# Mutations in a minibinder against serine/threonine-protein kinase B

The target is serine/threonine-protein kinase B from Vibrionales.

Target sequence: MTNLVVCFSLNRLKLISLSTNKLWQQLNSIFEQHKLWLKNQGGERIQLGNTDLSNLALQDVDLRCANLIRTDFSGADLSGANMNEANITYANFSHANLNNTSFRDADLRNANMSHAQMLNVDLLRADLFRTDFSNAQVSDSAFKRIDTGNTIIELRDPTRQCLSAN

Starting binder sequence: SSPLKKFVISHMIYFTQKIVKENPGLSDEEVEKIVLERLEEAFKRNGGELDPDPQSQKALNEVLAELVKEGKKEYKEKQ

Here is the predicted structure of the unmutated complex.
Amino acid sequence: MTNLVVCFSLNRLKLISLSTNKLWQQLNSIFEQHKLWLKNQGGERIQLGNTDLSNLALQDVDLRCANLIRTDFSGADLSGANMNEANITYANFSHANLNNTSFRDADLRNANMSHAQMLNVDLLRADLFRTDFSNAQVSDSAFKRIDTGNTIIELRDPTRQCLSAN
Amino acid sequence: SSPLKKFVISHMIYFTQKIVKENPGLSDEEVEKIVLERLEEAFKRNGGELDPDPQSQKALNEVLAELVKEGKKEYKEKQ
Repeated sequence: MTNLVVCFSLNRLKLISLSTNKLWQQLNSIFEQHKLWLKNQGGERIQLGNTDLSNLALQDVDLRCANLIRTDFSGADLSGANMNEANITYANFSHANLNNTSFRDADLRNANMSHAQMLNVDLLRADLFRTDFSNAQVSDSAFKRIDTGNTIIELRDPTRQCLSAN
Repeated sequence: SSPLKKFVISHMIYFTQKIVKENPGLSDEEVEKIVLERLEEAFKRNGGELDPDPQSQKALNEVLAELVKEGKKEYKEKQ
């Protein structure tokens, strides 16, 4: 496994900092509205379809019931996130950290999970039709219980693979 | 690369907001130290390592200082 080394130049970091900080201000407002919506206290359900959220720090975010169709989460840190009942069809989680996430009852059809870290992921009753798990880093428990509706379907660990040429 | 720089910056912002909210009495320098420590831990969990080069560290610290000031301002405006 190859460690990633990040080299910094001041000018490039300042440009990325400005754009990233502006995105975060927008996201904080959206997340607060969603929190109210989940509590039935007004607010608005997250509508972030077709949105670039790649490489963001999204640890422990509450995305239950969110509309995330075709959202780009590639390379994002979503560890500990709750995506129960979310619509995440066609979403891109390639190279994302999904450790300890929950996707119970989520719609993951056609989602890309390739090269993702998926230790201790809960996929109970998730819809995985055409979901791509190529080269994902999975634990046996993540794939031993998959339930479409009221039926539990155990999956075999597809293959543990090193992140060699990736 | 630009994706990895975005990852780093996003984590600096994330931790700044969290630390300031949980510890509103800390000085800028105290917040900066904690954020950097949390960033290094998060980066290691995701298979990365910060460049030890002094110019790279200086650039990172300058951006971090600005983000901490901005995060404290945003927190106060919401109070």

All structures and binding outcomes here are computed predictions, with no experimental measurements behind them.

## 1. Ile9Leu and Glu66Asp

With Ile9Leu and Glu66Asp, the binder is predicted to bind less avidly than the starting design, which remains the reference. In helix 1, Leu9 keeps target Leu13 and Ser17 but exchanges Thr20 for Ile16. In helix 3, the shorter Asp66 loses the salt bridge to target Lys14. Either mutation could be responsible.

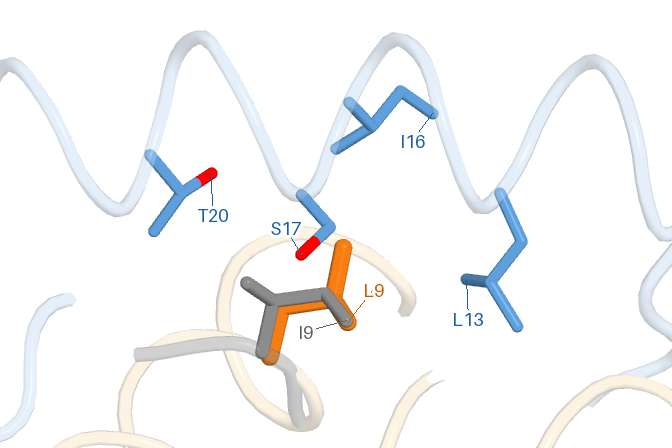
Ile9Leu beside target Leu13, Ile16, Ser17 and Thr20, with the old side chain gray, the new one orange and target residues blue. These views use one predicted model apiece and draw its polar contacts as dashes; the description keeps to bonds found in a majority of the models.

## 2. Phe7Lys

The Phe7Lys variant greatly underperforms the reference in predicted binding. Phe7, in helix 1, rests against target Asn55. With a flexible, charged lysine replacing the ring, the binder cannot be placed reliably, so the cause is unclear.

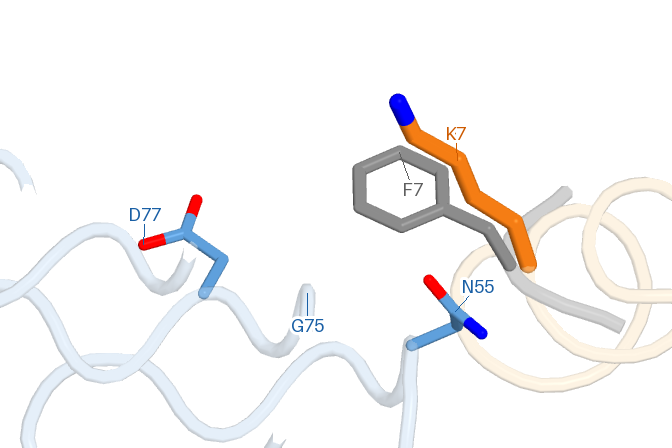
Phe7Lys with target Asn55, Gly75 and Asp77.

## 3. Ile9Tyr and Gly47Val

Should the binder carry Ile9Tyr and Gly47Val, its affinity is expected to fall. In the reference, Ile9 lies against target Leu13, Ser17 and Thr20, and loop residue Gly47 shares a backbone hydrogen bond with target Leu4. The variant's placement is uncertain, but tyrosine may crowd the target helix, or valine may restrict the loop.

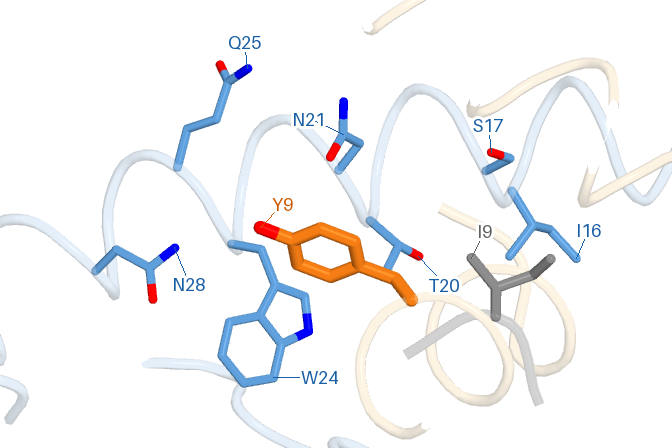
Ile9Tyr superimposed on the reference pose, near target Ile16, Ser17, Thr20 and Trp24.

## 4. Ile9Val and Ser10Leu

Relative to the reference, Ile9Val with Ser10Leu greatly weakens the modelled association. No dependable bound structure emerges. In helix 1, Ser10 touches target Leu56 and hydrogen-bonds to target Trp24 and the Ala57 backbone. Leucine adds bulk and lacks a hydroxyl, although this step cannot separate that change from the shortening of Ile9.

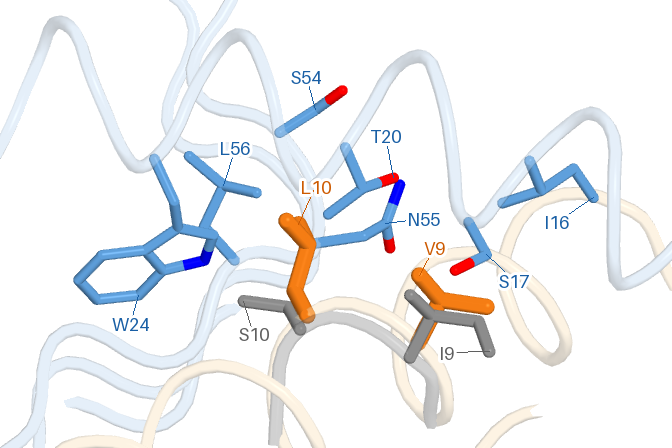
Ile9Val and Ser10Leu superimposed on the reference pose, near target Ile16, Thr20, Trp24 and Leu56.

## 5. Ser2Ile and Ser10Leu

The Ser2Ile and Ser10Leu variant is predicted to bind far worse and is dropped. Its position on the target is again unresolved. Because binder Ser2 only grazes target Ile16, the likelier cause is Ser10Leu, shared with the previous step.

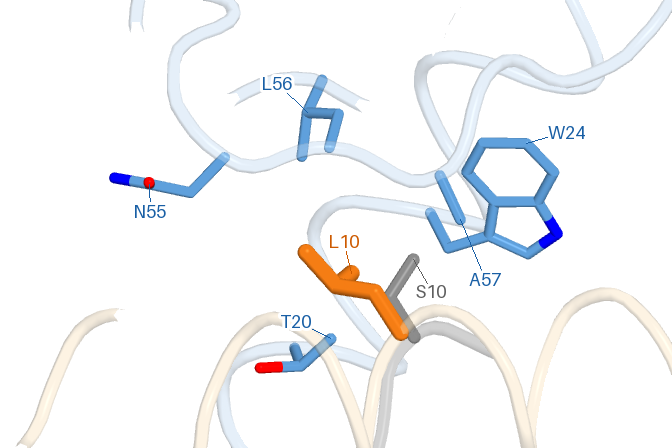
Ser10Leu with target Thr20, Trp24, Leu56 and Ala57.

## 6. Ser2Glu and Asp51Asn

If Ser2Glu and Asp51Asn are applied, predicted binding goes up sharply, and the variant becomes the reference. Glu2, early in helix 1, forms a salt bridge with target Arg12. Loop residue 51 loses its packing against target Val5 and Cys7 but keeps its backbone hydrogen bond to Val6.

Binder Asp53 and Ser56 gain hydrogen bonds to the same Val6 backbone, while binder Val8, Phe43 and Gly47 lose contacts. Removing a charge may let the loop settle differently along the target, but neither mutation is tested alone.

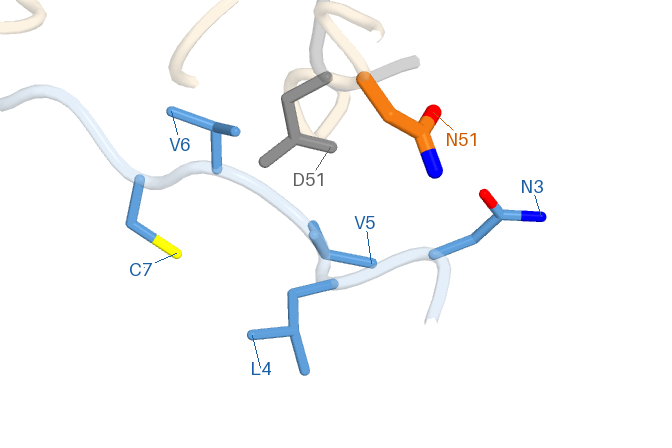
Asp51Asn with target Leu4, Val5, Val6 and Cys7.

## 7. Ser10Gln and Gly48Val

With Ser10Gln and Gly48Val, the binder is expected to bind far less avidly. Gln10 keeps the hydrogen bond to target Ala57 and reaches Thr20 and Trp24, but its binder neighbours Lys6, Ile9 and His11 each lose a contact. The longer side chain may displace helix 1. Loop residue 48 loses only a marginal contact with target Met1, though valine could also strain the backbone.

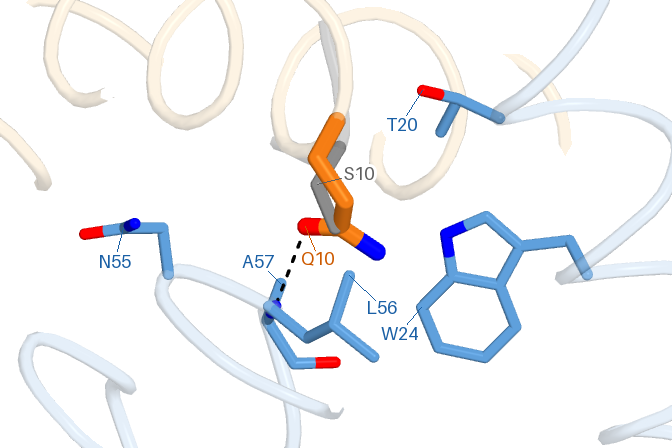
Ser10Gln with target Thr20, Trp24, Leu56 and Ala57.

## 8. Phe7Lys and Ile9Val

Carrying Phe7Lys and Ile9Val, the binder is predicted to perform much like the reference, which is retained. Lys7 contacts target Asn55 and adds Gly75. Val9, β-branched like isoleucine, preserves contact with target Leu13, Ser17 and Thr20 and adds Ile16. The cost of Phe7Lys in step 2 thus appears to depend on context, perhaps being offset by Val9 or the step 6 mutations.

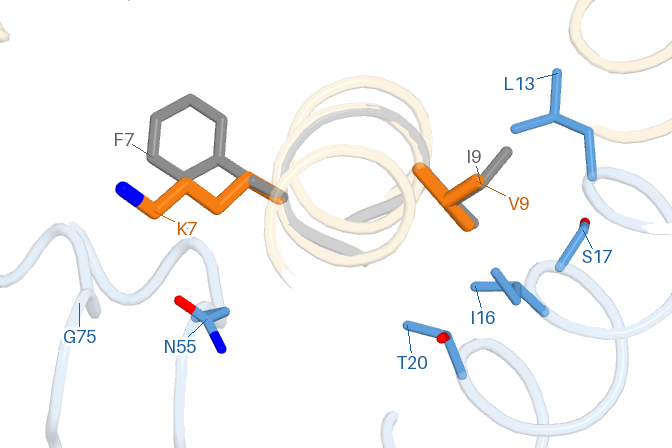
Phe7Lys and Ile9Val with target Leu13, Ile16, Ser17, Thr20, Asn55 and Gly75.

## 9. Arg45Glu and Glu66Tyr

Should the binder carry Arg45Glu and Glu66Tyr, its computed affinity holds roughly steady, and neither is kept. Residue 45, in helix 2, only skims target Asn97 and Gln117 with either charge. Tyr66 trades the salt bridge to target Lys14 for packing against Leu18, suggesting that this ion pair is replaceable.

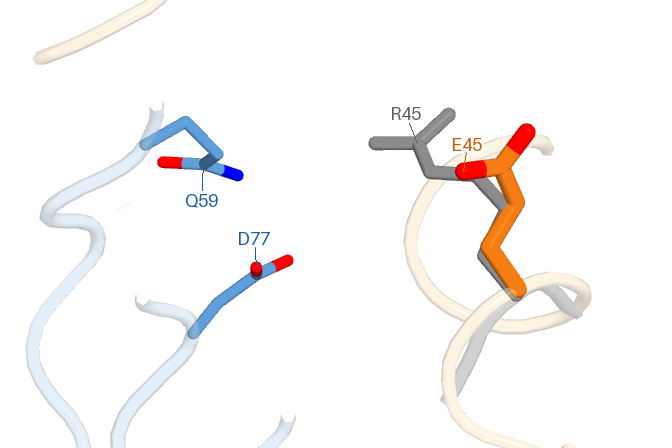
Arg45Glu with target Gln59 and Asp77.

## 10. Ile9Thr

Relative to the reference, Ile9Thr severely weakens the predicted association. The variant has no trustworthy pose. Threonine resembles the tolerated valine in shape, so the likely problem is its polar hydroxyl at a position facing target Leu13 and Ile16.

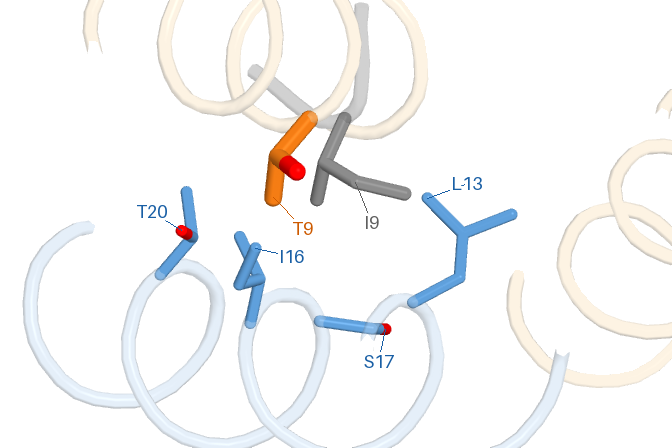
Ile9Thr superimposed on the reference pose, near target Leu13, Ile16, Ser17 and Thr20.

## 11. Lys5Glu

The Lys5Glu variant is predicted to bind better and becomes the reference. In helix 1, Lys5 lies against target Phe8, Arg12, Leu13 and Ile16. Glutamate keeps the hydrophobic contacts and forms a salt bridge with that arginine, plausibly turning repulsion into attraction.

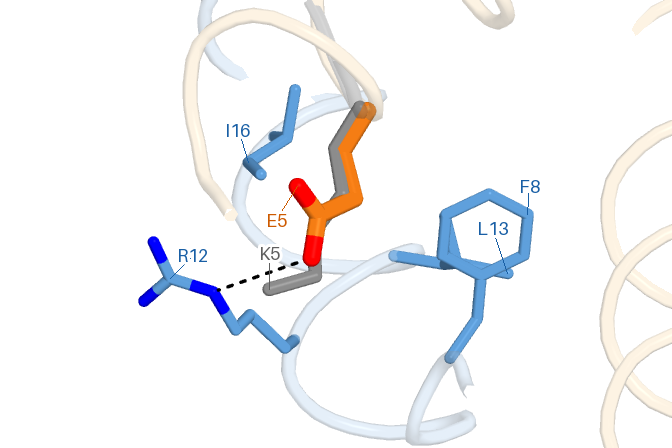
Lys5Glu with target Phe8, Arg12, Leu13 and Ile16.

## 12. Ile13Leu and Arg45Ser

If Ile13Leu and Arg45Ser are applied, computed binding goes up, and both are carried forward. In helix 1, binder Leu13 meets target Thr20, Asn21 and Trp24, as isoleucine does. Ser45 replaces arginine's glancing contacts with a hydrogen bond from its backbone to target Asn97, and binder Asn46 gains contact with target Asp77. Binder Glu2 shifts from target Arg12 to Ile16. The smaller serine may let helix 2 approach, but the gain cannot be assigned to either mutation.

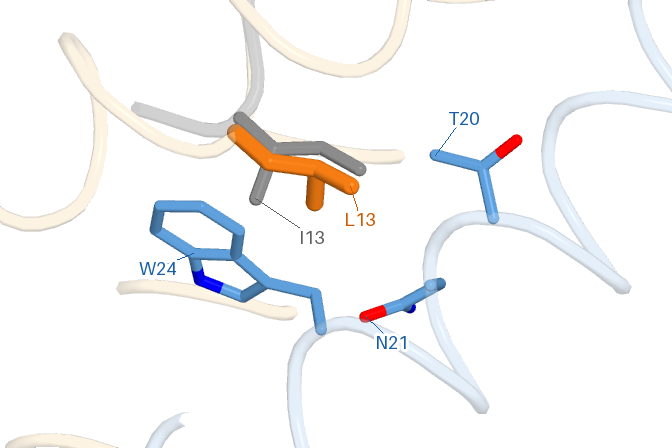
Ile13Leu with target Thr20, Asn21 and Trp24.

## 13. Gln17Arg and Leu67Phe

With Gln17Arg and Leu67Phe, the binder is predicted to bind less avidly. Gln17, in helix 1, hydrogen-bonds to target Trp24 and Asn28, whereas arginine bonds to target Asn21 and leans on Trp24. In helix 3, Phe67 makes fuller contact with target Ser17, but elsewhere binder Leu13 loses target Trp24. Disturbance around this tryptophan may outweigh the added packing.

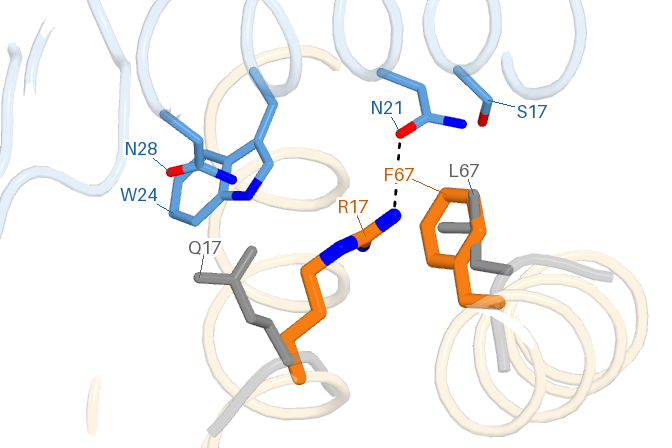
Gln17Arg and Leu67Phe with target Ser17, Asn21, Trp24 and Asn28.

## 14. Glu5Trp and Glu70Leu

Carrying Glu5Trp and Glu70Leu, the binder falls far short of the reference in modelled binding. Trp5 reaches target Leu4 but forfeits the salt bridge to Arg12. In helix 3, Leu70 cannot make glutamate's hydrogen bond to target Asn21. The extra hydrophobic surface apparently fails to replace these polar interactions.

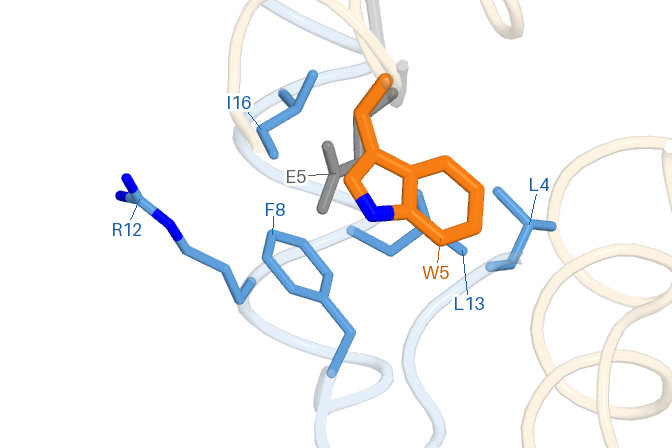
Glu5Trp with target Leu4, Phe8, Arg12, Leu13 and Ile16.

## 15. Ser10Tyr

Should the binder carry Ser10Tyr, its affinity is expected to fall steeply. Tyrosine contacts target Thr20, Asn55 and Leu56 but loses the hydrogen bond to the Ala57 backbone. Binder Lys6 also loses its bonds to target Asp52 and the Ser54 backbone. Together with the leucine and glutamine variants, this single mutation suggests there is little room at position 10.

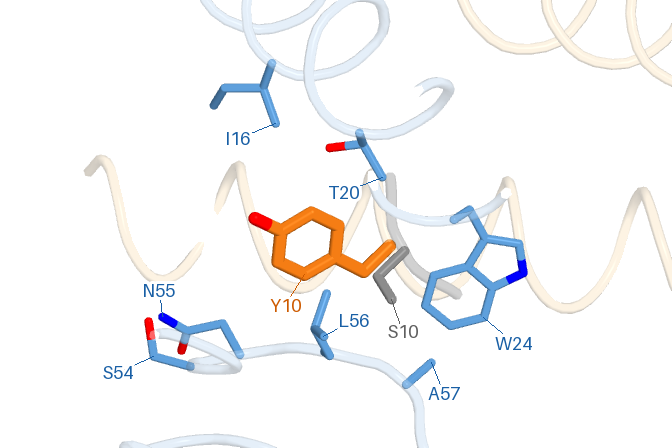
Ser10Tyr with target Thr20, Ser54, Asn55, Leu56 and Ala57.

## 16. Gln17Met and Leu67Ser

Relative to the reference, Gln17Met with Leu67Ser weakens the computed association. Neither new residue touches the target consistently. Methionine lacks the amide that bonds to target Trp24 and Asn28, which may explain the decline. Leu67 only brushes target Ser17 and Asn21, though replacing it could affect the binder's own packing.

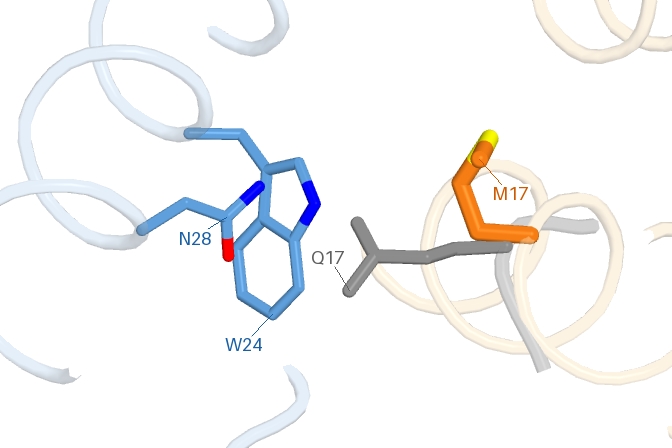
Gln17Met with target Trp24 and Asn28.

## 17. Ala59Tyr

The Ala59Tyr variant brings no clear predicted gain or loss and is not adopted. Both side chains contact target Leu10 from helix 3, while in the variant binder Ile9 and Val63 lose target Leu13. The ring seems to be accommodated without net benefit.

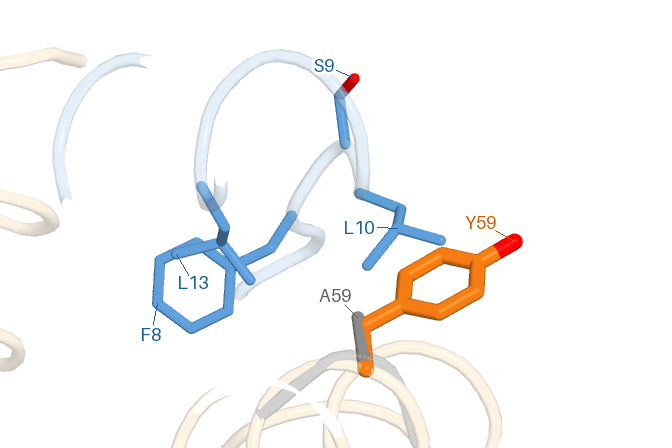
Ala59Tyr with target Phe8, Ser9, Leu10 and Leu13.

## Final design and target preferences

The best design comes from step 12 and carries Ser2Glu, Lys5Glu, Ile13Leu, Arg45Ser and Asp51Asn. Its interface is confidently modelled, and it is predicted to bind far better than the start.

Final binder sequence: SEPLEKFVISHMLYFTQKIVKENPGLSDEEVEKIVLERLEEAFKSNGGELNPDPQSQKALNEVLAELVKEGKKEYKEKQ

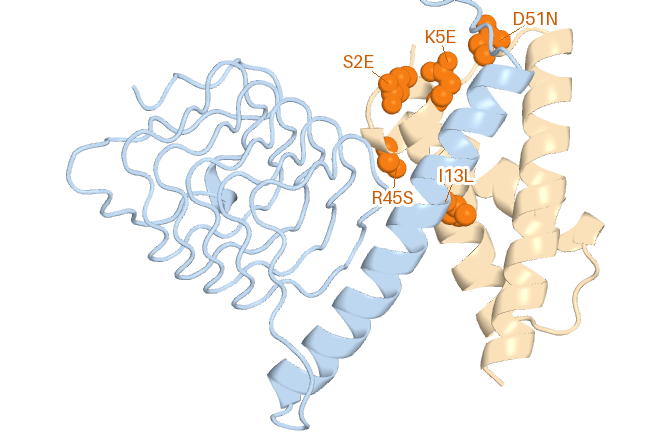
The final complex, with the target pale blue, the binder pale orange and side chains that differ from the start as orange spheres.

Helix 1 carries much of the interface. The predictions favor glutamate at binder position 5, opposite target Arg12; a β-branched hydrophobic residue at 9, against target Leu13, Ser17 and Thr20; and a small serine at 10, beside the target Ala57 backbone. Around target Trp24, the favored design presents Leu13, Tyr14 and the amide of Gln17, while its Lys6 pairs with target Asp52.

Elsewhere, the predictions favor Asn51 in a loop hydrogen-bonded to the target backbone at Leu4 and Val6, along with Glu2 and Ser45, although all three are supported only by paired mutations. Helix 3 covers target Phe8, Leu10 and Leu13 with hydrophobic residues and appears to tolerate tyrosine at binder positions 59 and 66.

The predictions disfavor bulk at binder position 10, a polar residue at 9 and positive charge at 5. Paired mutations also argue against leucine or tyrosine at 9, and against giving up the polar contacts of Glu5, Gln17 and Glu70.